The target is an ArsR/SmtB family transcription factor from Enterococcus faecium, or possibly one domain of it. Its site is a largely hydrophobic, mostly helical surface, bordered by loops and a bit of strand. The binder is a 68-residue miniprotein that meets it with two helices and the loop between them.

Target sequence: MNGHDRLKTELESLSDFLAALGDRKRQSILIRLLNEKSCHGLQVGELTDDTGLSRPAVSHHLKILKDADLLEVREEGTKNFYDKVHI

Starting binder: DEDDEDDDDDDEDRARARAELVKRAFKMAMEIIREVAKNRGDDPEFVLYLARILRRKLLARVLRSEED

Backbone model:
């Protein structure tokens, strides 16, 4: 395995992770998810109440966090529930 | 004297160098995580969560190889 290719891949993944953390609203979303005691996660509407953002803006932030592996999504019927990653 | 190189030695040197670079990348990212946490009241659960995700991202391929 080429050490340069592996390092490049690791730096790109790290860059996505750090970029996702660079927004104060995304940080607030993560903290809200970490403080949530229910085992079902939260829907977009519950997160809009905490952030004061529109639903499309919250959905945009959630996609960025999901793509950076900072949260997970579970579908139940027509609903999406967002939660911290369970390690 | 002959210029014979052992590929096994080269592979171990590359692995050692890669491990050191990953360690430096982790340390750098942890400094950024701590700076972000300062703005959020230094919440230890937030820092620990981010550190766990970071560690998983940096080690994911090694863990998958060993689980086979």
């Amino acid at each position: 395995m080429n050490g340069h290719d592996r390092l490049k891949t690791e730096l790109e993944s790290l860059s996505d992770f750090l970029a996702a953390l660079g927004d104060r609203k995304r940080q607030s979303i993560l903290i809200r998810l970490l403080n949530e005691k229910s085992c079902h996660g939260l829907q977009v509407g519950e997160l809009t109440d905490d952030t004061g953002l529109s639903r499309p803006a919250v959905s945009h932030h959630l996609k960025i966090l999901k793509d950076a592996d900072l949260l997970e999504v579970r579908e139940e019927g027509t609903k999406n529930f967002y939660d911290k990653v369970h390690i | 004297d002959e210029d014979d190189e052992d590929d096994d030695d080269d592979d171990e040197d590359r692995a050692r160098a890669r491990a050191e670079l990953v360690k430096r990348a982790f340390k750098m990212a942890m400094e950024i995580i701590r700076e972000v946490a300062k703005n959020r009241g230094d919440d230890p659960e937030f820092v620990l969560y981010l550190a766990r995700i970071l560690r998983r991202k940096l080690l994911a391929r090694v863990l998958r190889s060993e689980e086979d």

At the outset, the binder's first helix lies against target L7, F17, L18 and Q27, while its second covers target F17, L21, L30, I31 and L34 and reaches L70, V85 and I87. All the structures and outcomes here are model predictions, untested by experiment.

The first candidate carries R14->E and Y49->E, and is predicted to underperform the starting design by a wide margin. No reliable pose emerges. Binder R14 only grazed the target, but Y49 lay against target L34, K84 and V85 and hydrogen-bonded to the backbone of L70 and V85. Trading that ring for a carboxylate is the likelier problem.

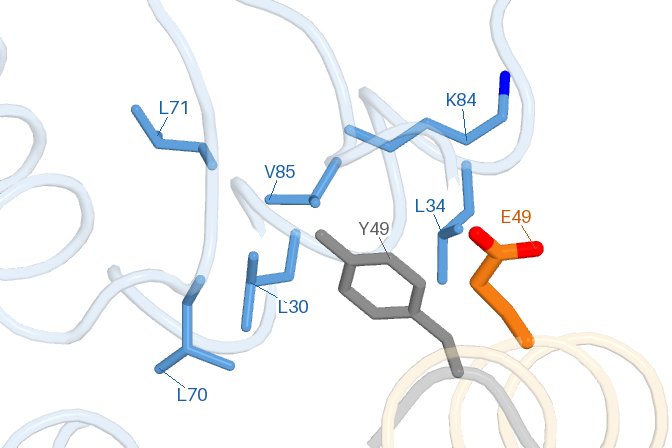
Y49->E, overlaid on the earlier pose near target L34, L70, K84 and V85, with the old side chain gray, the new one orange and target residues blue. These views use one predicted model apiece and draw its polar contacts as dashes; a bond that most other predictions lack is treated as absent in the text.

With K38->G and S65->L, the modelled grip tightens, and this becomes the incumbent. Neither position holds a steady contact before or after. Elsewhere, binder I33 gains target L21, L54 gains target L14, and V36 swaps packing on target Q27 for a backbone hydrogen bond. The effect looks indirect, perhaps through a more flexible loop or a steadier second helix.

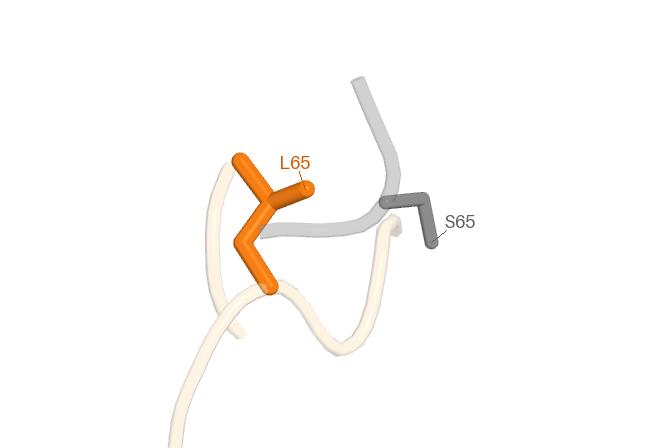
S65->L, with the old binder overlaid on the new pose and no target residue near enough to draw.

After Y49->D and L54->I, predicted binding falls steeply, and the complex cannot be placed with confidence. An acid again replaces the ring at binder position 49, and a beta-branched residue replaces the leucine that met target L14 and F17. Either could disturb these mostly nonpolar contacts.

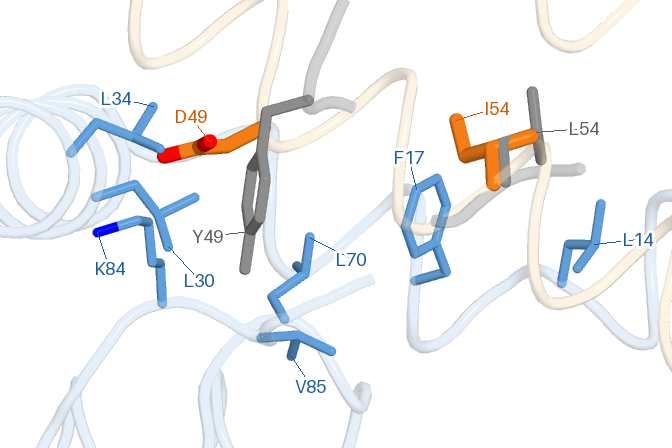
Y49->D and L54->I, overlaid on the earlier pose near target L14, F17, L34 and V85.

My summary of the prediction for I32->V with R52->M is "much worse". Binder residue 32 still touches target L18, and residue 52 still touches target I87. Binder I33 loses target L21, and V36 and R40 change their contacts with target Q27, but this hardly explains so large a drop.

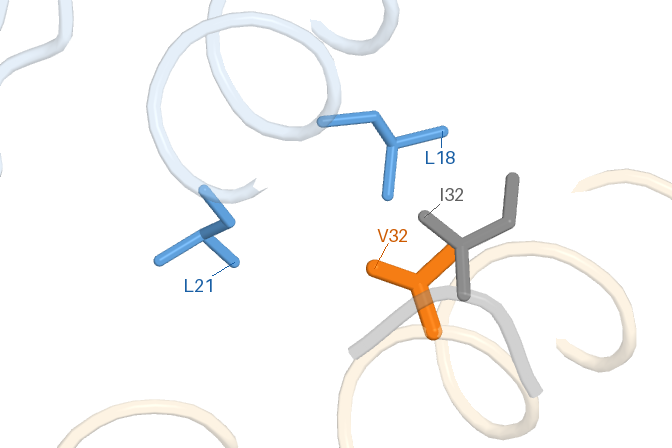
I32->V beside target L18 and L21, with the old binder overlaid on the new pose.

L21->F with L58->V is a probable severe impairment in the model, which finds no dependable pose. Binder L21 rested on target R6, L7 and E10, and L58 on target L14. The ring may be too bulky, the valine too short, or both.

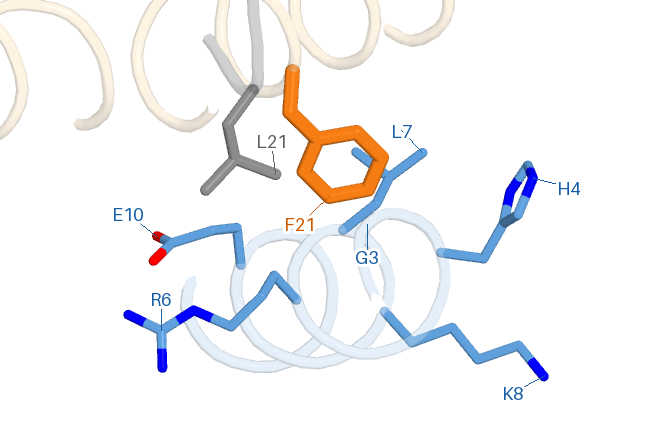
L21->F, overlaid on the earlier pose near target R6, L7 and E10.

With D43->E, L50->F and R61->Y in place, the binder is predicted to fall far short of the incumbent. Its placement becomes uncertain. Binder D43 had no lasting contact, but L50 sat against target L21, where phenylalanine may not fit. Binder R61 made a salt bridge to target E10, which tyrosine cannot supply, and a hydrogen bond to S13.

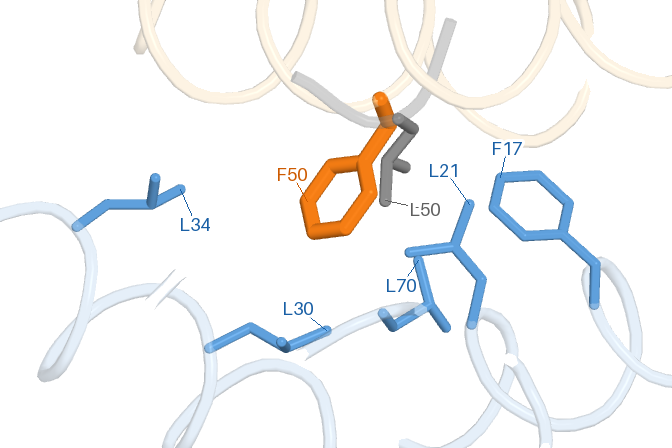
L50->F among target F17, L21, L30, L34 and L70.

The computed grip of the A25->P, M28->V and F46->Y candidate loosens drastically, leaving no trustworthy pose. Binder A25 and M28 only brushed target L11, whereas F46 lay on target Q27, L30 and I31. I suspect the proline most, since it lacks the backbone NH a helix needs, but the mutations are not separated.

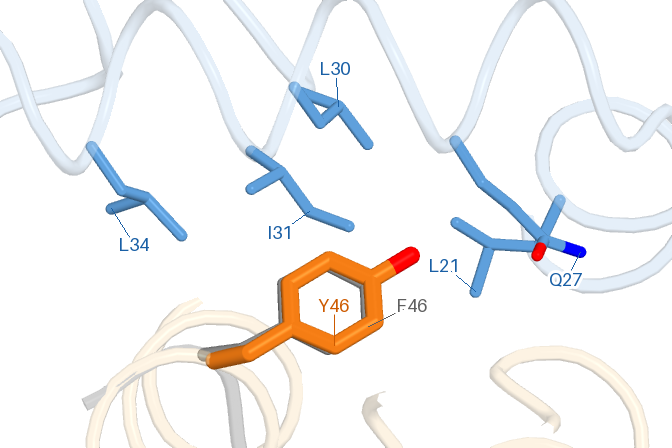
F46->Y beside target Q27, L30 and I31.

Predicted binding improves after R24->D and Y49->W, and both are carried forward. The tryptophan keeps target L34, K84 and the backbone hydrogen bond to V85, gives up the one to L70, and adds L30. A broad indole plausibly suits this hydrophobic edge. Binder D24 now skims target H4 and L7, while L21, A25 and V32's predecessor I32 gain target G3, L7 and L11 respectively, so the first helix may share the credit.

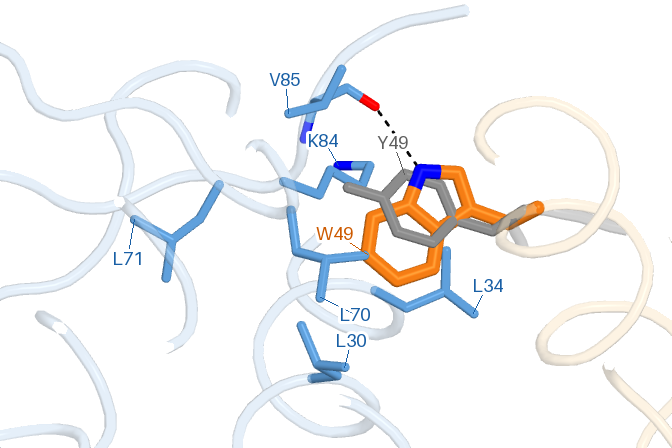
Y49->W among target L30, L34, L70, K84 and V85.

In a word, the forecast for D1->S, R40->N and E45->R is "better", making this the incumbent. Binder residue 1 stays out of contact. R40 sat close to target R24, a like charge; asparagine removes that likely repulsion and keeps a hydrogen bond to target Q27, though not to S28. Binder E45 hardly reached target L34, whereas the longer arginine lies against it and hydrogen-bonds to N35. Both changes could contribute.

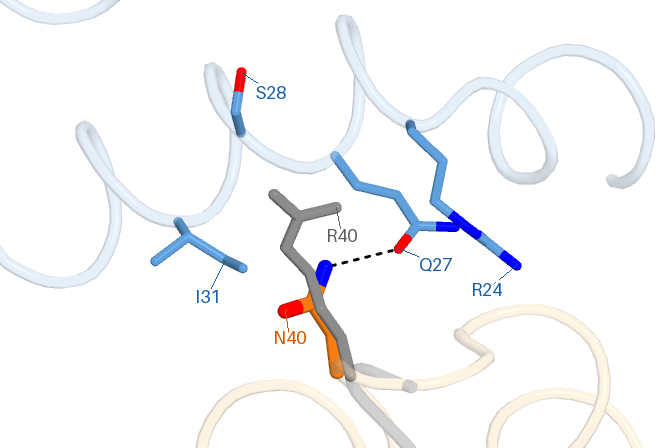
R40->N near target R24, Q27, S28 and I31.

L21->Y, I33->Y and L58->M together are a likely heavy setback in the model, with no convincing pose. Binder L21 met target G3 and L7, I33 just touched target L21, and L58 nestled among target E10, L11 and L14. The new rings may crowd the first helix, and methionine may fill the leucine's place less well.

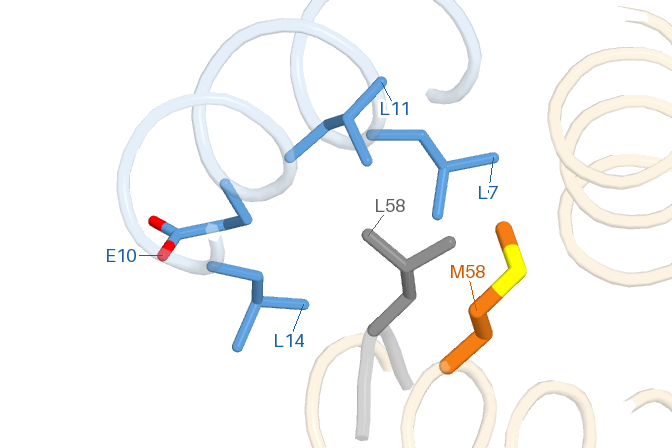
L58->M, overlaid on the earlier pose near target L7, E10, L11 and L14.

Carrying L21->W and D24->E, the binder is expected to underperform the incumbent. Binder residue 21 loses target G3 and L7, and residue 24 its faint touch on H4 and L7. Binder A25 and M28 also let go of target L7, and I32 of L11. This stretch seems to lift away, possibly because tryptophan cannot sit where leucine did.

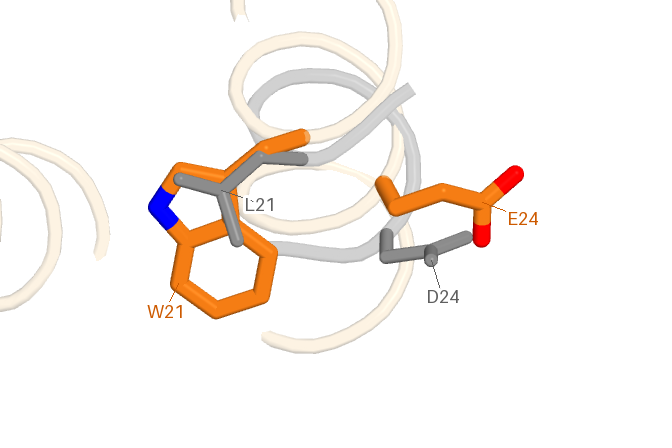
L21->W and D24->E, with the old binder overlaid on the new pose and no target residue within drawing range.

With I32->V, A37->L and L50->A, the predicted hold tightens, and all three are kept. Binder A37 scarcely reached target Q27, but leucine rests on both Q27 and L21. Alanine at 50 still touches target L21, so one helix may be adding bulk where the other makes room. Binder V32 retains target L11 and L18, and V36, W49 and L54 gain target L18, L70 and L11 respectively. I32->V was also in an earlier losing pair, so its effect evidently depends on context or is outweighed by its partners.

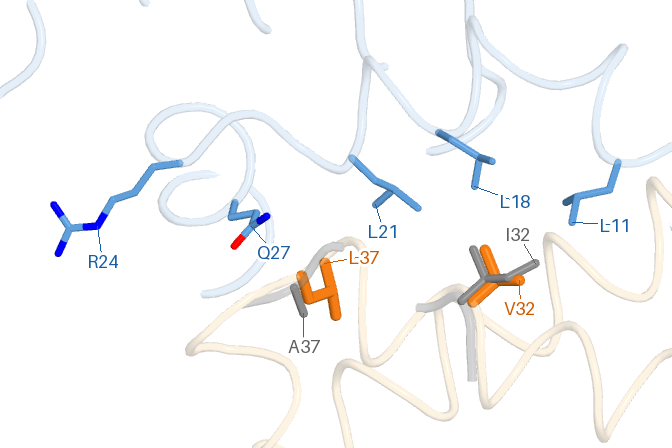
I32->V and A37->L against target L11, L18, L21 and Q27.

Computed binding is reduced after F46->Y, R61->L and L65->Y. Binder Y46 keeps the phenylalanine's partners. Leucine at 61 still lies on target E10 and L14, but forfeits the salt bridge to E10 and the hydrogen bond to S13. Binder residue 65 leaves target E10 and only grazes R6. The lost polar bonds are the most obvious cost.

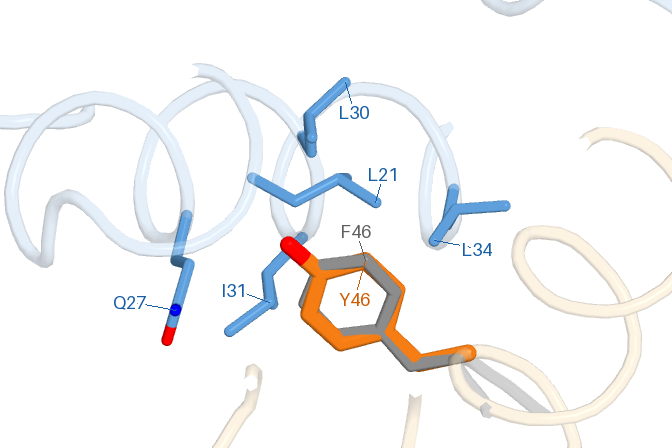
F46->Y beside target Q27, L30, I31 and L34.

I would sum up the prediction for L37->I, N40->D and K57->D as "worse". Binder I37 loses target L21, and D40 loses the hydrogen bond to target Q27. Binder K57 lay along target L14 and F17 and paired with D69; aspartate keeps only L14 and has the wrong charge for that pairing. New bonds to target R24, from binder D42 and the backbone of I37, apparently do not compensate.

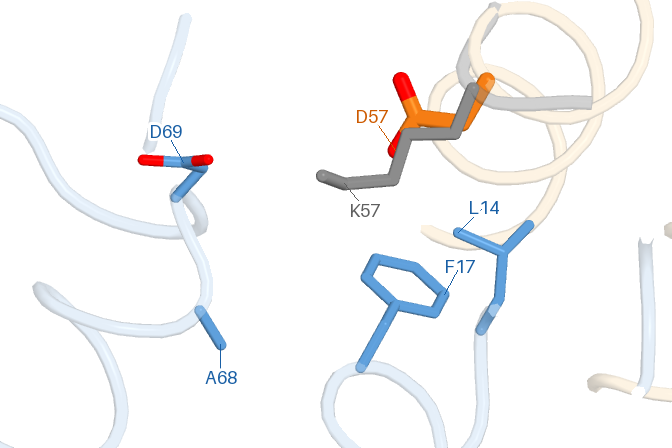
K57->D near target L14, F17, A68 and D69.

I53->F with E66->M looks like a major impairment in the model. Binder F53 keeps target F17, V85 and I87 and adds D69 and L70, while M66 gives up the salt bridge to target R6. That loss, or strain from the larger ring, may be responsible, but the contacts do not account for the size of the fall.

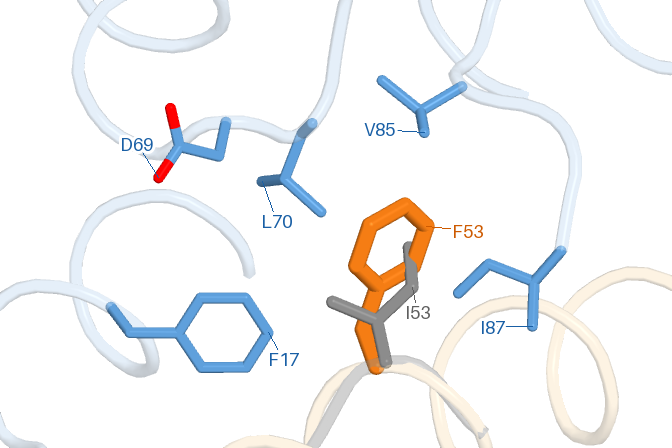
I53->F among target F17, D69, L70, V85 and I87.

With D3->L, A15->E and R34->K, the binder is predicted to roughly match the incumbent, which stays. None of these binder positions engages the target steadily before or after, which presumably explains the indifference.

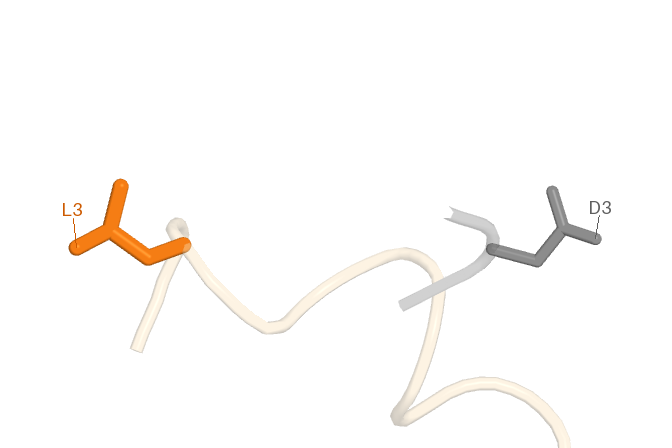
D3->L, with the old binder overlaid on the new pose and no target residue close enough to show.

The modelled grip of the L37->F, R45->N and V62->A candidate loosens. Binder F37 keeps target L21 and Q27, but N45 no longer holds target L34 or N35, and A62 only skims target R6, L7 and E10, where valine sat firmly. The bridge from binder R61 to target E10 also goes. The shortened side chains seem to cost contact at both ends of the second helix.

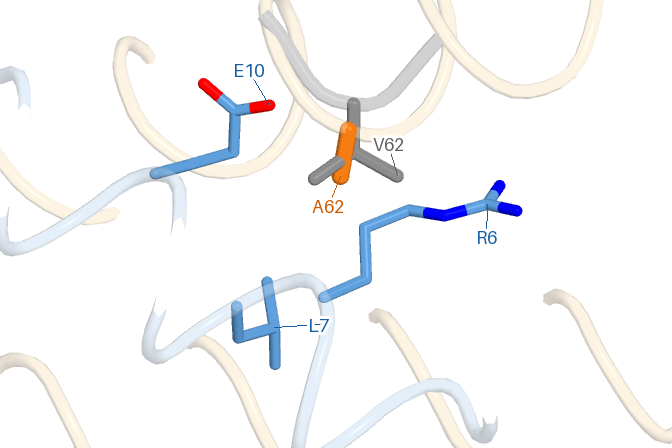
V62->A beside target R6, L7 and E10.

After F46->Y, W49->Y and R61->E, predicted binding is sharply reduced. Binder Y46 adds a hydrogen bond to the backbone of target L21. Y49 regains the backbone bond to target L70 but loses the indole's packing on L30 and L70. Binder E61 faces target E10 with a like charge and loses S13 and L14, so repulsion and thinner packing probably combine.

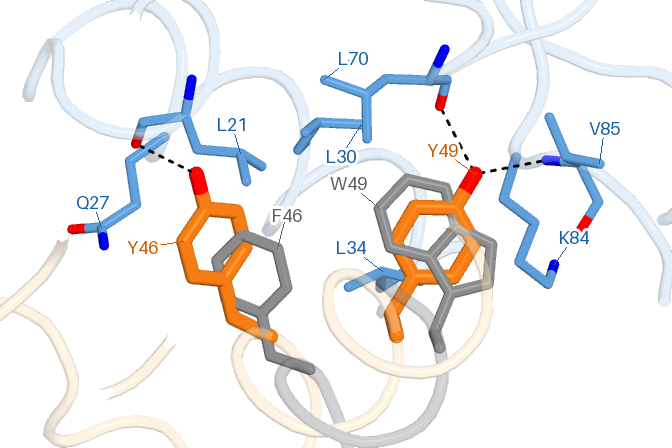
W49->Y and F46->Y among target L21, L30, L34, L70 and V85.

A17->T with V22->A is a probable wash in the model, and neither is kept. Both binder positions remain without steady contacts, and a new backbone hydrogen bond from binder L37 to target R24 makes no evident difference.

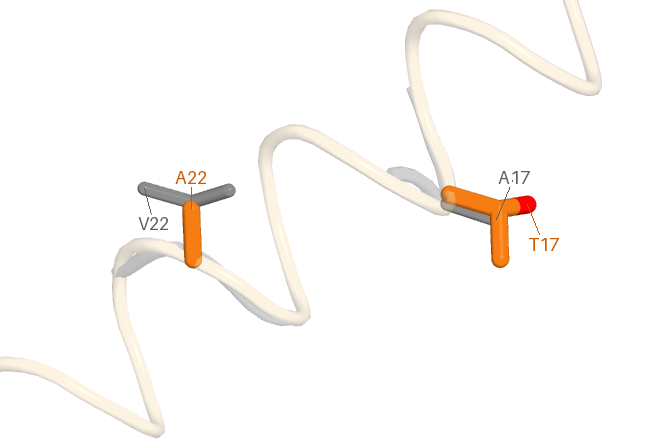
A17->T and V22->A, with no target residue near enough to draw.

The best design is therefore the incumbent that emerged from I32->V, A37->L and L50->A, which also carries D1->S, R24->D, K38->G, R40->N, E45->R, Y49->W and S65->L. It is predicted to bind far better than the start, with a confidently modelled interface.

Final binder: SEDDEDDDDDDEDRARARAELVKDAFKMAMEVIREVLGNNGDDPRFVLWAARILRRKLLARVLRLEED

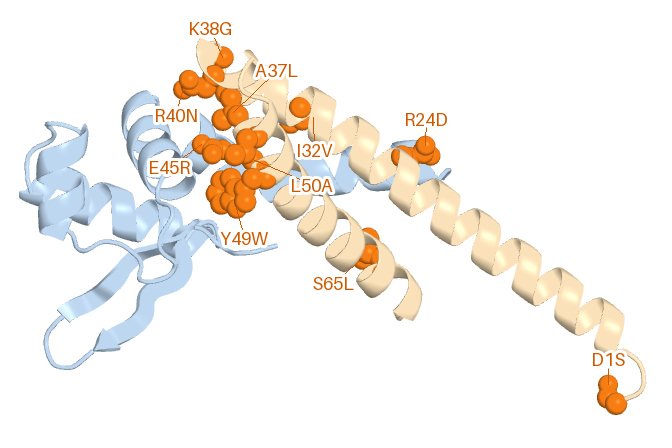
The whole final complex, with the target pale blue, the binder pale orange and side chains that differ from the start as orange spheres.

Since mutations always came in groups, preferences at single positions are inferences. The predictions favor a closely fitted hydrophobic face on the binder. L21, M28 and V32 cover target L7 and L11; V36, L37 and a small A50 surround target L21; and I53, L54, L58 and V62 follow the surface from target F17 back to L7. The patch around target L30 and L34 suits binder F46 and a large aromatic at 49, preferably tryptophan.

Around that core, they favor complementary polar groups: binder K57 for target D69, R61 for E10 and S13, E66 for R6, R45 for N35, and a neutral N40 for Q27. They argue against acids at binder positions 49, 57 and 61, aromatic bulk at 21, 50 and 53, tyrosine at 46, shortening residues 45, 58 or 62, and proline inside the first helix.